Designing a minibinder against dTDP-4-dehydrorhamnose 3,5-epimerase

A phenylalanine in a surface loop marks this site on dTDP-4-dehydrorhamnose 3,5-epimerase, a bacterial enzyme that helps make the sugar rhamnose. The binder is a 63-residue miniprotein that meets the site with two helices. All structures and binding effects described here are computed, and none has been measured.

Target sequence: MQVTALEIPGLVLFSQAQHHDHRGYFAETFRRNEFVTACGDVALVQDNVSWSQQGVLRGLHFQHRQPQGKLVQVLNGQVFDVAVDLRPDSACFGQHIGMRLTPGQSLWLPPGFAHGFYTLSDEAVVAYKCSAYFAPDDQYSIRFDDPTLAIDWPWLPDPFDPNQQLLIISDNDAKAPRLSELGLFS

Starting binder: SEEEKKKKFRELKKTFFKQMDKEIEKYDRAYAEGKREEAREAKRRQKELIRKFKERQKEIFSS

Co-folded model of the target and the binder:
């Protein structure tokens, strides 16, 4: 298992070997001792999974009063994964990392980051382990195209209208406020 | 001190978001009215505000 600290402090990429044969592959996806060494003794209390078709964008999501760390994994397919530093006094507040995430990789987002992804493959299965429970009254979204964050999403063309980008998004994420409109960080 | 840095940064964020909101509103209005040059200029000002914010952020936390 390789462990890589990313440019924004606290973001950690884990890379695991995949053992392929004619049936598919086998991989270790989580080792607590290596996780604790790299990320601290953080309890992971809730596991979630999503299945998404190509062009689905989910995010950007975070909890504010009950912040969640997330260990994000792609079990099948490929996504463009985004982590935004929203820790109020961070030297990197408002900065983000975007990267392709594929099976055999896990990305740790410590508490205080917003998370989102864009599905590049025909489908993707994304799983993540959270350090805090889902809190419905503490769920916030930032619009994916927020001008302050200026995330460069690798848009795929819409197969039915090549003048449009392929984007499948929930109403909540599409209508999410801009970062400045939340009033949480000033 | 560490508390002084945090206080400076909170003030910086307040000023930055106020300025950014103004430039975003200018962009939205210009775009809706088809004023392409005004929209481009507002976007340039947004990028400059973001650049200055990152520079000031780095200064506050480096000292």
């Amino acid at each position: 298992m390789q462990v890589t600290a990313l440019e924004i402090p606290g973001l950690v990429l884990f890379s695991q070997a995949q053992h392929h044969d004619h049936r598919g592959y086998f991989a270790e996806t989580f080792r607590r001792n290596e996780f604790v060494t790299a990320c601290g003794d953080v309890a992971l209390v809730q596991d979630n999974v999503s299945w998404s078709q190509q062009g689905v964008l989910r995010g950007l999501h975070f909890q504010h009063r009950q912040p969640q760390g997330k260990l994000v994994q792609v079990l099948n397919g490929q996504v463009f994964d985004v982590a935004v530093d929203l820790r109020p006094d961070s030297a990197c507040f408002g900065q983000h990392i975007g990267m392709r995430l594929t099976p055999g990789q896990s990305l740790w987002l410590p508490p205080g980051f917003a998370h989102g992804f864009y599905t590049l493959s025909d489908e993707a299965v994304v799983a993540y382990k959270c350090s805090a429970y889902f809190a419905p009254d503490d769920q916030y979204s930032i619009r994916f195209d927020d001008p302050t964050l200026a995330i460069d999403w690798p848009w795929l063309p819409d197969p039915f209208d090549p003048n449009q980008q392929l984007l499948i998004i929930s109403d909540n994420d599409a209508k999410a406020p801009r970062l400045s409109e939340l009033g949480l960080f000033s | 001190s560490e508390e002084e840095k945090k206080k400076k940064f909170r003030e910086l964020k307040k000023t930055f978001f106020k300025q950014m909101d103004k430039e975003i509103e200018k962009y939205d209005r210009a775009y809706a009215e088809g004023k392409r040059e005004e929209a481009r200029e507002a976007k340039r000002r947004q990028k400059e505000l973001i650049r200055k914010f990152k520079e000031r952020q780095k200064e506050i936390f480096s000292s």

That phenylalanine is the target's F93, at the end of a loop running from P88. Nearby lie the target's Q95 on a strand, P147 and T148 on another loop, and a C-terminal stretch from R178 to S186. The binder's first helix spans the site from D89 to R178, while its second meets the loop around A91. Each mutant carries one replacement and is compared with the parent, the best design up to that point.

1. What does K54Q do in the binder's second helix, where the lysine only grazes the target's Q95? The replacement is computed to be favorable, and this mutant becomes the parent. The new glutamine is just as marginal a contact, but the binder's Q57, a turn away, gains a hydrogen bond to Q95. The benefit may therefore be indirect, with a shorter, neutral side chain letting its neighbor and Q95 pair up.

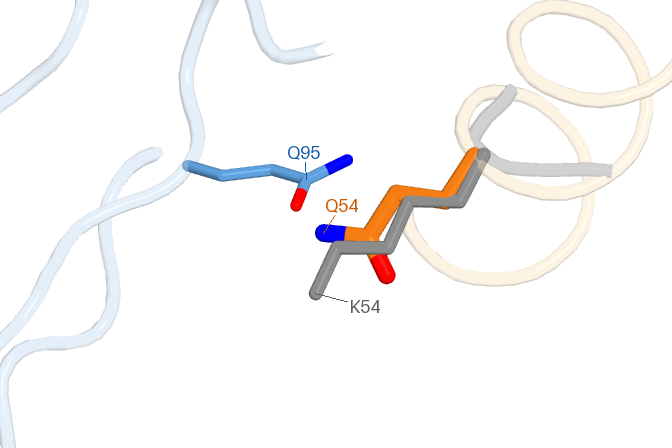
K54Q beside the target's Q95, with the old side chain in gray, the new one in orange and the target in blue. Dashes in these pictures mark polar contacts in a single prediction; a bond that most other predictions lack is treated as absent in the text.

2. Early in the first helix, the binder's K6 rests against the target's D89. How does K6Y fare? Predicted binding is weaker, so the lysine stays. Tyrosine still touches D89, but it removes a positive charge from beside an acidic residue, which plausibly costs some attraction. Farther along the helix, a salt bridge that the parent makes between its D21 and the target's R178 also disappears.

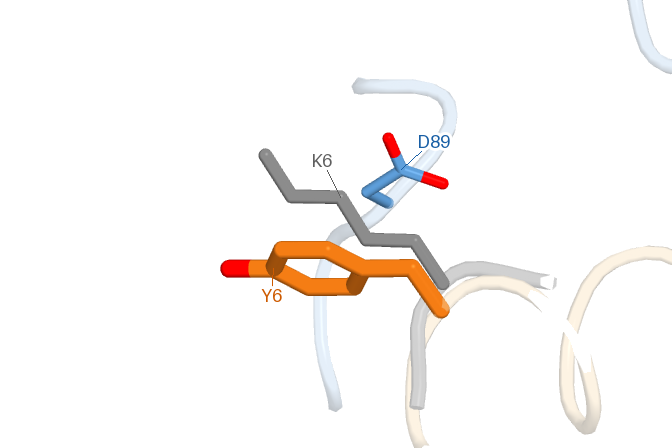
K6Y next to the target's D89.

3. The binder's K13, also in the first helix, hydrogen-bonds to the backbone of the target's P88 and F185 and lies against F93. Does K13Y suit a spot with aromatic neighbors? It is expected to reduce affinity greatly and is dropped. The mutant cannot be placed on the target with confidence, so its contacts are unknown. A rigid, neutral ring probably cannot follow the path by which lysine brings its charged tip to the backbone oxygens.

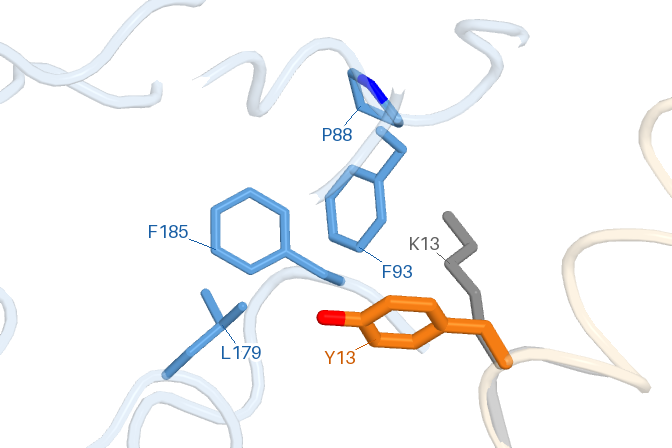
K13Y laid onto the parent's pose, among the target's P88, F93, L179 and F185.

4. What happens when D21E lengthens the first-helix aspartate that forms a salt bridge with the target's R178 and a hydrogen bond with S180? Predicted binding is essentially unchanged, and the parent is retained. Glutamate keeps the bond to S180 but leaves R178 and comes close to the like-charged E181 of the target. The binder's D28 takes up a salt bridge with R178, while its Q57 loses the bond to Q95. These gains and losses may roughly cancel.

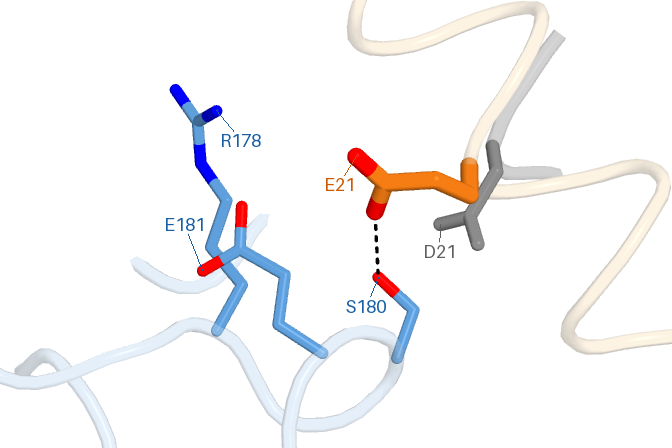
D21E with the target's R178, S180 and E181.

5. From the second helix, the binder's Q57 hydrogen-bonds to the backbone of the target's S90, A91 and F93, nestles against A91 and C92, and also bonds to Q95. Is Q57W an improvement? The replacement is computed to be highly unfavorable, and glutamine remains. No reliable binding arrangement emerges. A glutamine amide both donates and accepts hydrogen bonds within a small space, whereas tryptophan can only donate and is probably too bulky for the loop.

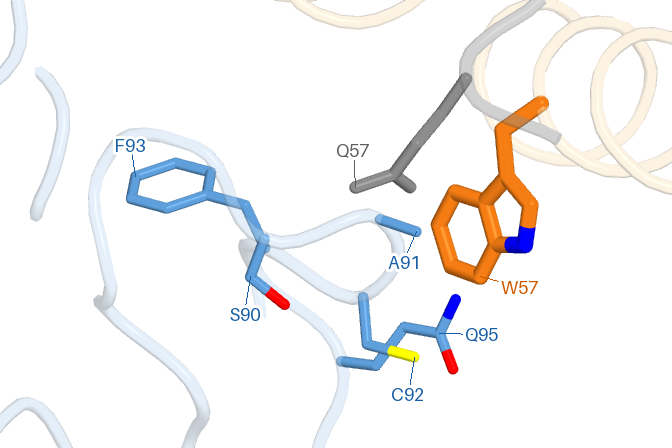
Q57W at the target's S90, A91, C92, F93 and Q95.

6. How does the site respond to K13R, which exchanges the binder lysine lying against the target's F93 and bonding to the backbone of P88 and F185? Predicted binding is much stronger, and the mutant is the new parent. Arginine preserves those hydrogen bonds and the F93 contact and adds contact with F185, although the binder's M20 slips away from the target's P147. Its flat guanidinium group likely suits this spot because it keeps the positive charge, offers more donors to backbone oxygens and lies well against aromatic rings.

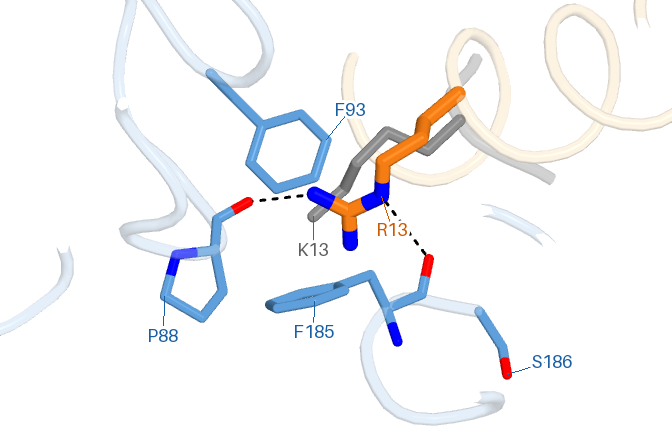
K13R among the target's P88, F93, F185 and S186.

7. One turn farther along, the binder's F16 leans on the target's T148. What follows from the larger ring of F16W? The replacement is expected to enhance affinity and is carried forward. Tryptophan still meets T148, while the binder's I50 no longer does, and R13 gains a hydrogen bond to the backbone of the target's S186. The broader ring may cover T148 more fully and shift the helix a little in R13's favor, though the contacts cannot separate these effects.

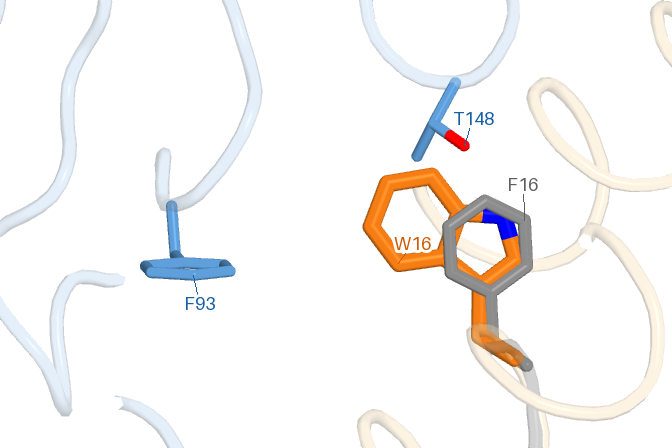
F16W near the target's F93 and T148.

8. Can Q57M, with a side chain close to glutamine in size, stand in for the binder residue that bonds to the target's S90, A91 and F93 backbone and to Q95? Predicted binding is far weaker, so the parent stands. The position of this mutant on the target is uncertain. Because methionine is slim and flexible, bulk alone is an unlikely explanation. More probably, the loop's polar backbone needs hydrogen-bonding partners that a thioether cannot adequately supply.

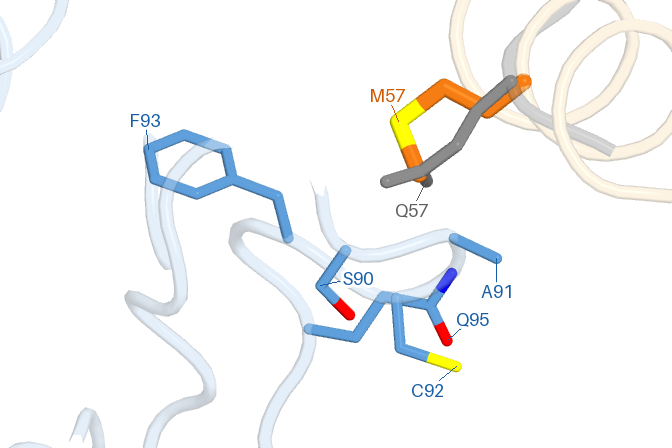
Q57M laid onto the parent's pose, with the target's S90, A91, C92, F93 and Q95.

9. Near the end of the second helix, the binder's F61 covers the target's S90 and A91. What is the effect of F61P? It is computed to be strongly unfavorable and is not kept. Proline makes no lasting contact with the target, and the binder also loses the hydrogen bonds from Q57 to the S90 backbone and from R13 to the S186 backbone. Removing the ring uncovers the loop, and proline, which lacks a backbone NH, may also distort the helix that carries Q57.

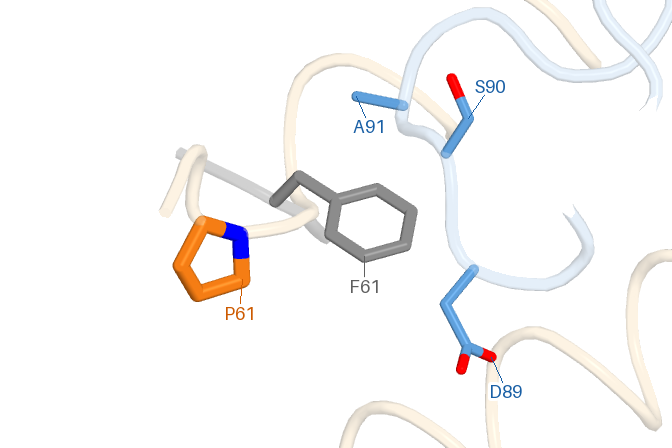
F61P beside the target's D89, S90 and A91.

10. Tyrosine has a hydroxyl that can both donate and accept hydrogen bonds. How does Q57Y compare with the binder's glutamine, which engages the target's S90 to F93 stretch and Q95? A large reduction in affinity is expected, and the mutant is set aside. It has no trustworthy modelled placement. The hydroxyl sits at the far end of a stiff ring, probably well beyond where the amide meets the loop, so polar character seems to need the right geometry too.

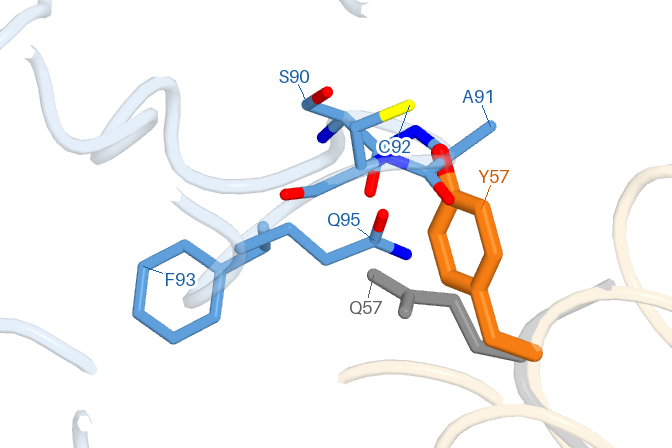
Q57Y laid onto the parent's pose, against the target's S90, A91, C92, F93 and Q95.

11. The binder's F53, in the second helix, only brushes the target's F93. Does F53D make any difference? Predicted binding is much weaker, and phenylalanine is retained. The complex can no longer be modelled with confidence, which the loss of so faint a contact does not explain. F53 may help hold the binder's helices together, and a charged aspartate, which is also a poor helix former, could be costly in greasy surroundings.

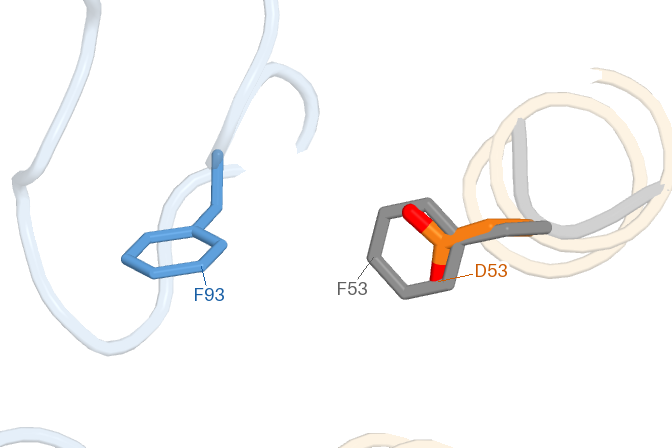
F53D laid onto the parent's pose, near the target's F93.

12. The binder's R13 now bonds to the backbone of the target's P88, F185 and S186 while lying against F93 and F185. What comes of R13N, which offers an amide instead? The replacement is computed to be very unfavorable, so arginine stays. The mutant finds no dependable position on the target. Asparagine can donate hydrogen bonds, but it is neutral and probably too short to reach these partners. Taken with lysine and tyrosine, this suggests a need for a long, flexible, positive side chain.

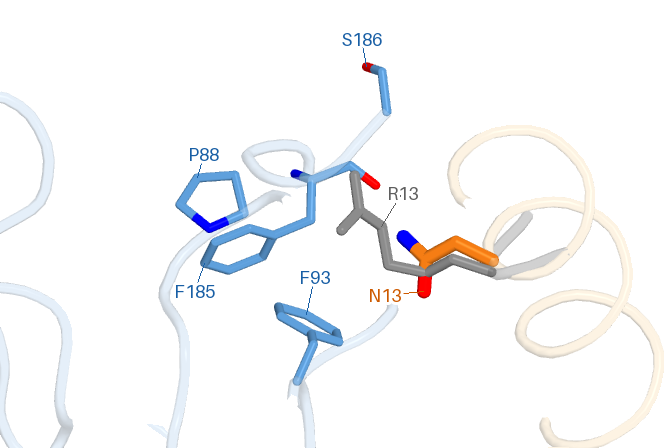
R13N laid onto the parent's pose, among the target's P88, F93, F185 and S186.

13. How does D21S play out, given that the binder's aspartate pairs with the target's R178 and hydrogen-bonds to S180? It is expected to reduce affinity, and the parent is kept. Serine maintains the S180 bond but loses the salt bridge. Elsewhere in the binder, D28 pairs with R178 and I50 returns to T148, while Q54 loses touch with Q95. Glutamate also gave up the direct bridge without a net penalty, so what matters may be keeping a negative charge in the vicinity of R178.

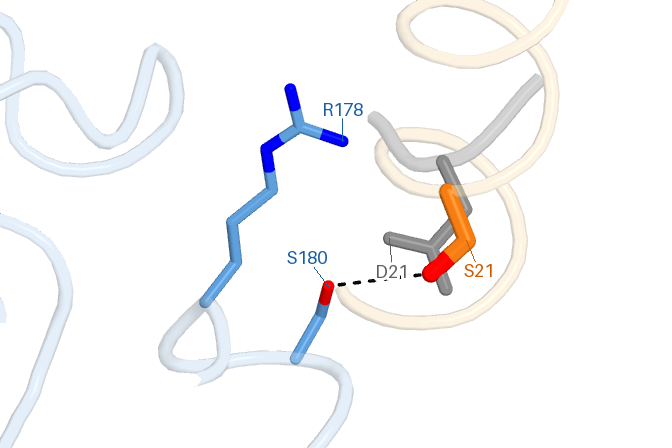
D21S with the target's R178 and S180.

14. What does F61Y change by adding a hydroxyl to the binder ring that rests on the target's S90 and A91? The replacement is computed to be about neutral, and the parent remains as it is. Tyrosine holds the same contacts and adds a hydrogen bond to the backbone of the target's D89. That bond may only repay the cost of taking the hydroxyl from water, leaving the ring as the useful part.

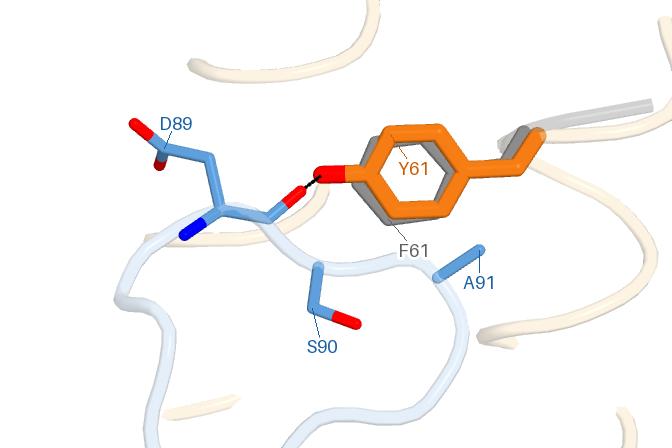
F61Y over the target's D89, S90 and A91.

15. Leucine is compact and favors helices. What happens when Q57L puts it in place of the binder glutamine bonded to the target's Q95 and the backbone of S90, A91 and F93? Predicted binding is far weaker, and the replacement is discarded. How the mutant would sit on the target is unresolved. Like methionine, tryptophan and tyrosine, leucine lacks the amide that appears to match this loop's backbone.

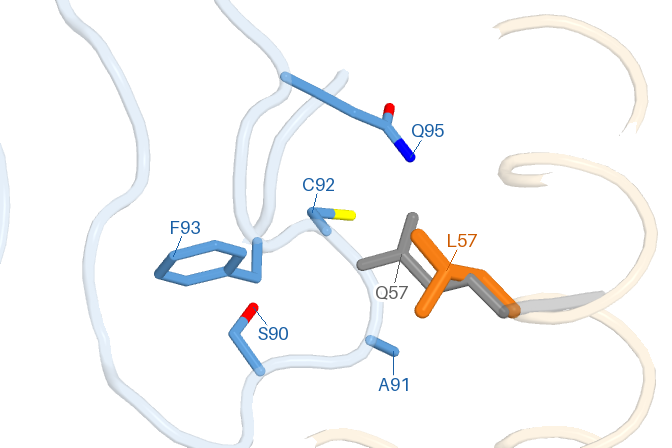
Q57L laid onto the parent's pose, with the target's S90, A91, C92, F93 and Q95.

The best design overall is the parent from mutant 7, which combines K54Q, K13R and F16W. Its predicted binding is much stronger than that of the starting binder, and its interface is modelled with confidence.

Final binder: SEEEKKKKFRELRKTWFKQMDKEIEKYDRAYAEGKREEAREAKRRQKELIRKFQERQKEIFSS

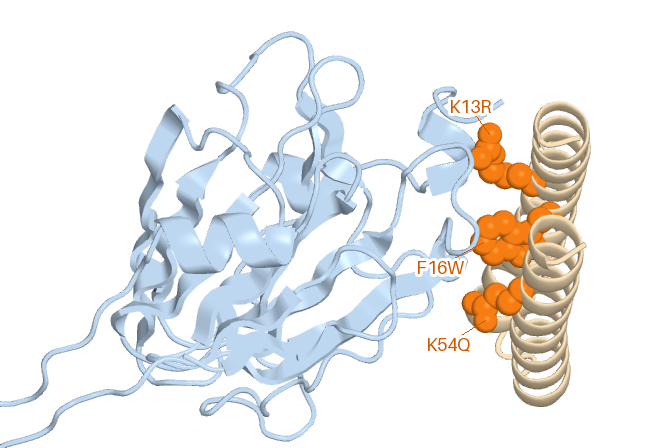
The final complex, with the target in pale blue, the binder in pale orange and the side chains that differ from the start as orange spheres.

The predictions favor a binder that satisfies this target's exposed backbone and surrounds those hydrogen bonds with hydrophobic contact. Binder position 13 does best with arginine, which reaches the backbone of the target's P88, F185 and S186 and lies against F93. Position 57 favors glutamine, whose amide serves the S90 to F93 loop and Q95, over every alternative tried.

Around these anchors, the predictions prefer tryptophan at binder position 16 against the target's T148, phenylalanine or tyrosine at 61 over S90 and A91, and glutamine rather than lysine at 54. They also favor lysine at 6 beside the target's D89 and an acidic residue at 21 near R178 and S180. The binder's F9, R10, F17, M20 and I24 complete the modelled interface, but no replacement tests them. The choices computed to be most damaging are short or aromatic neutral residues at 13, hydrophobic or aromatic ones at 57, proline at 61 and aspartate at 53, a position that seems to matter despite hardly meeting the target.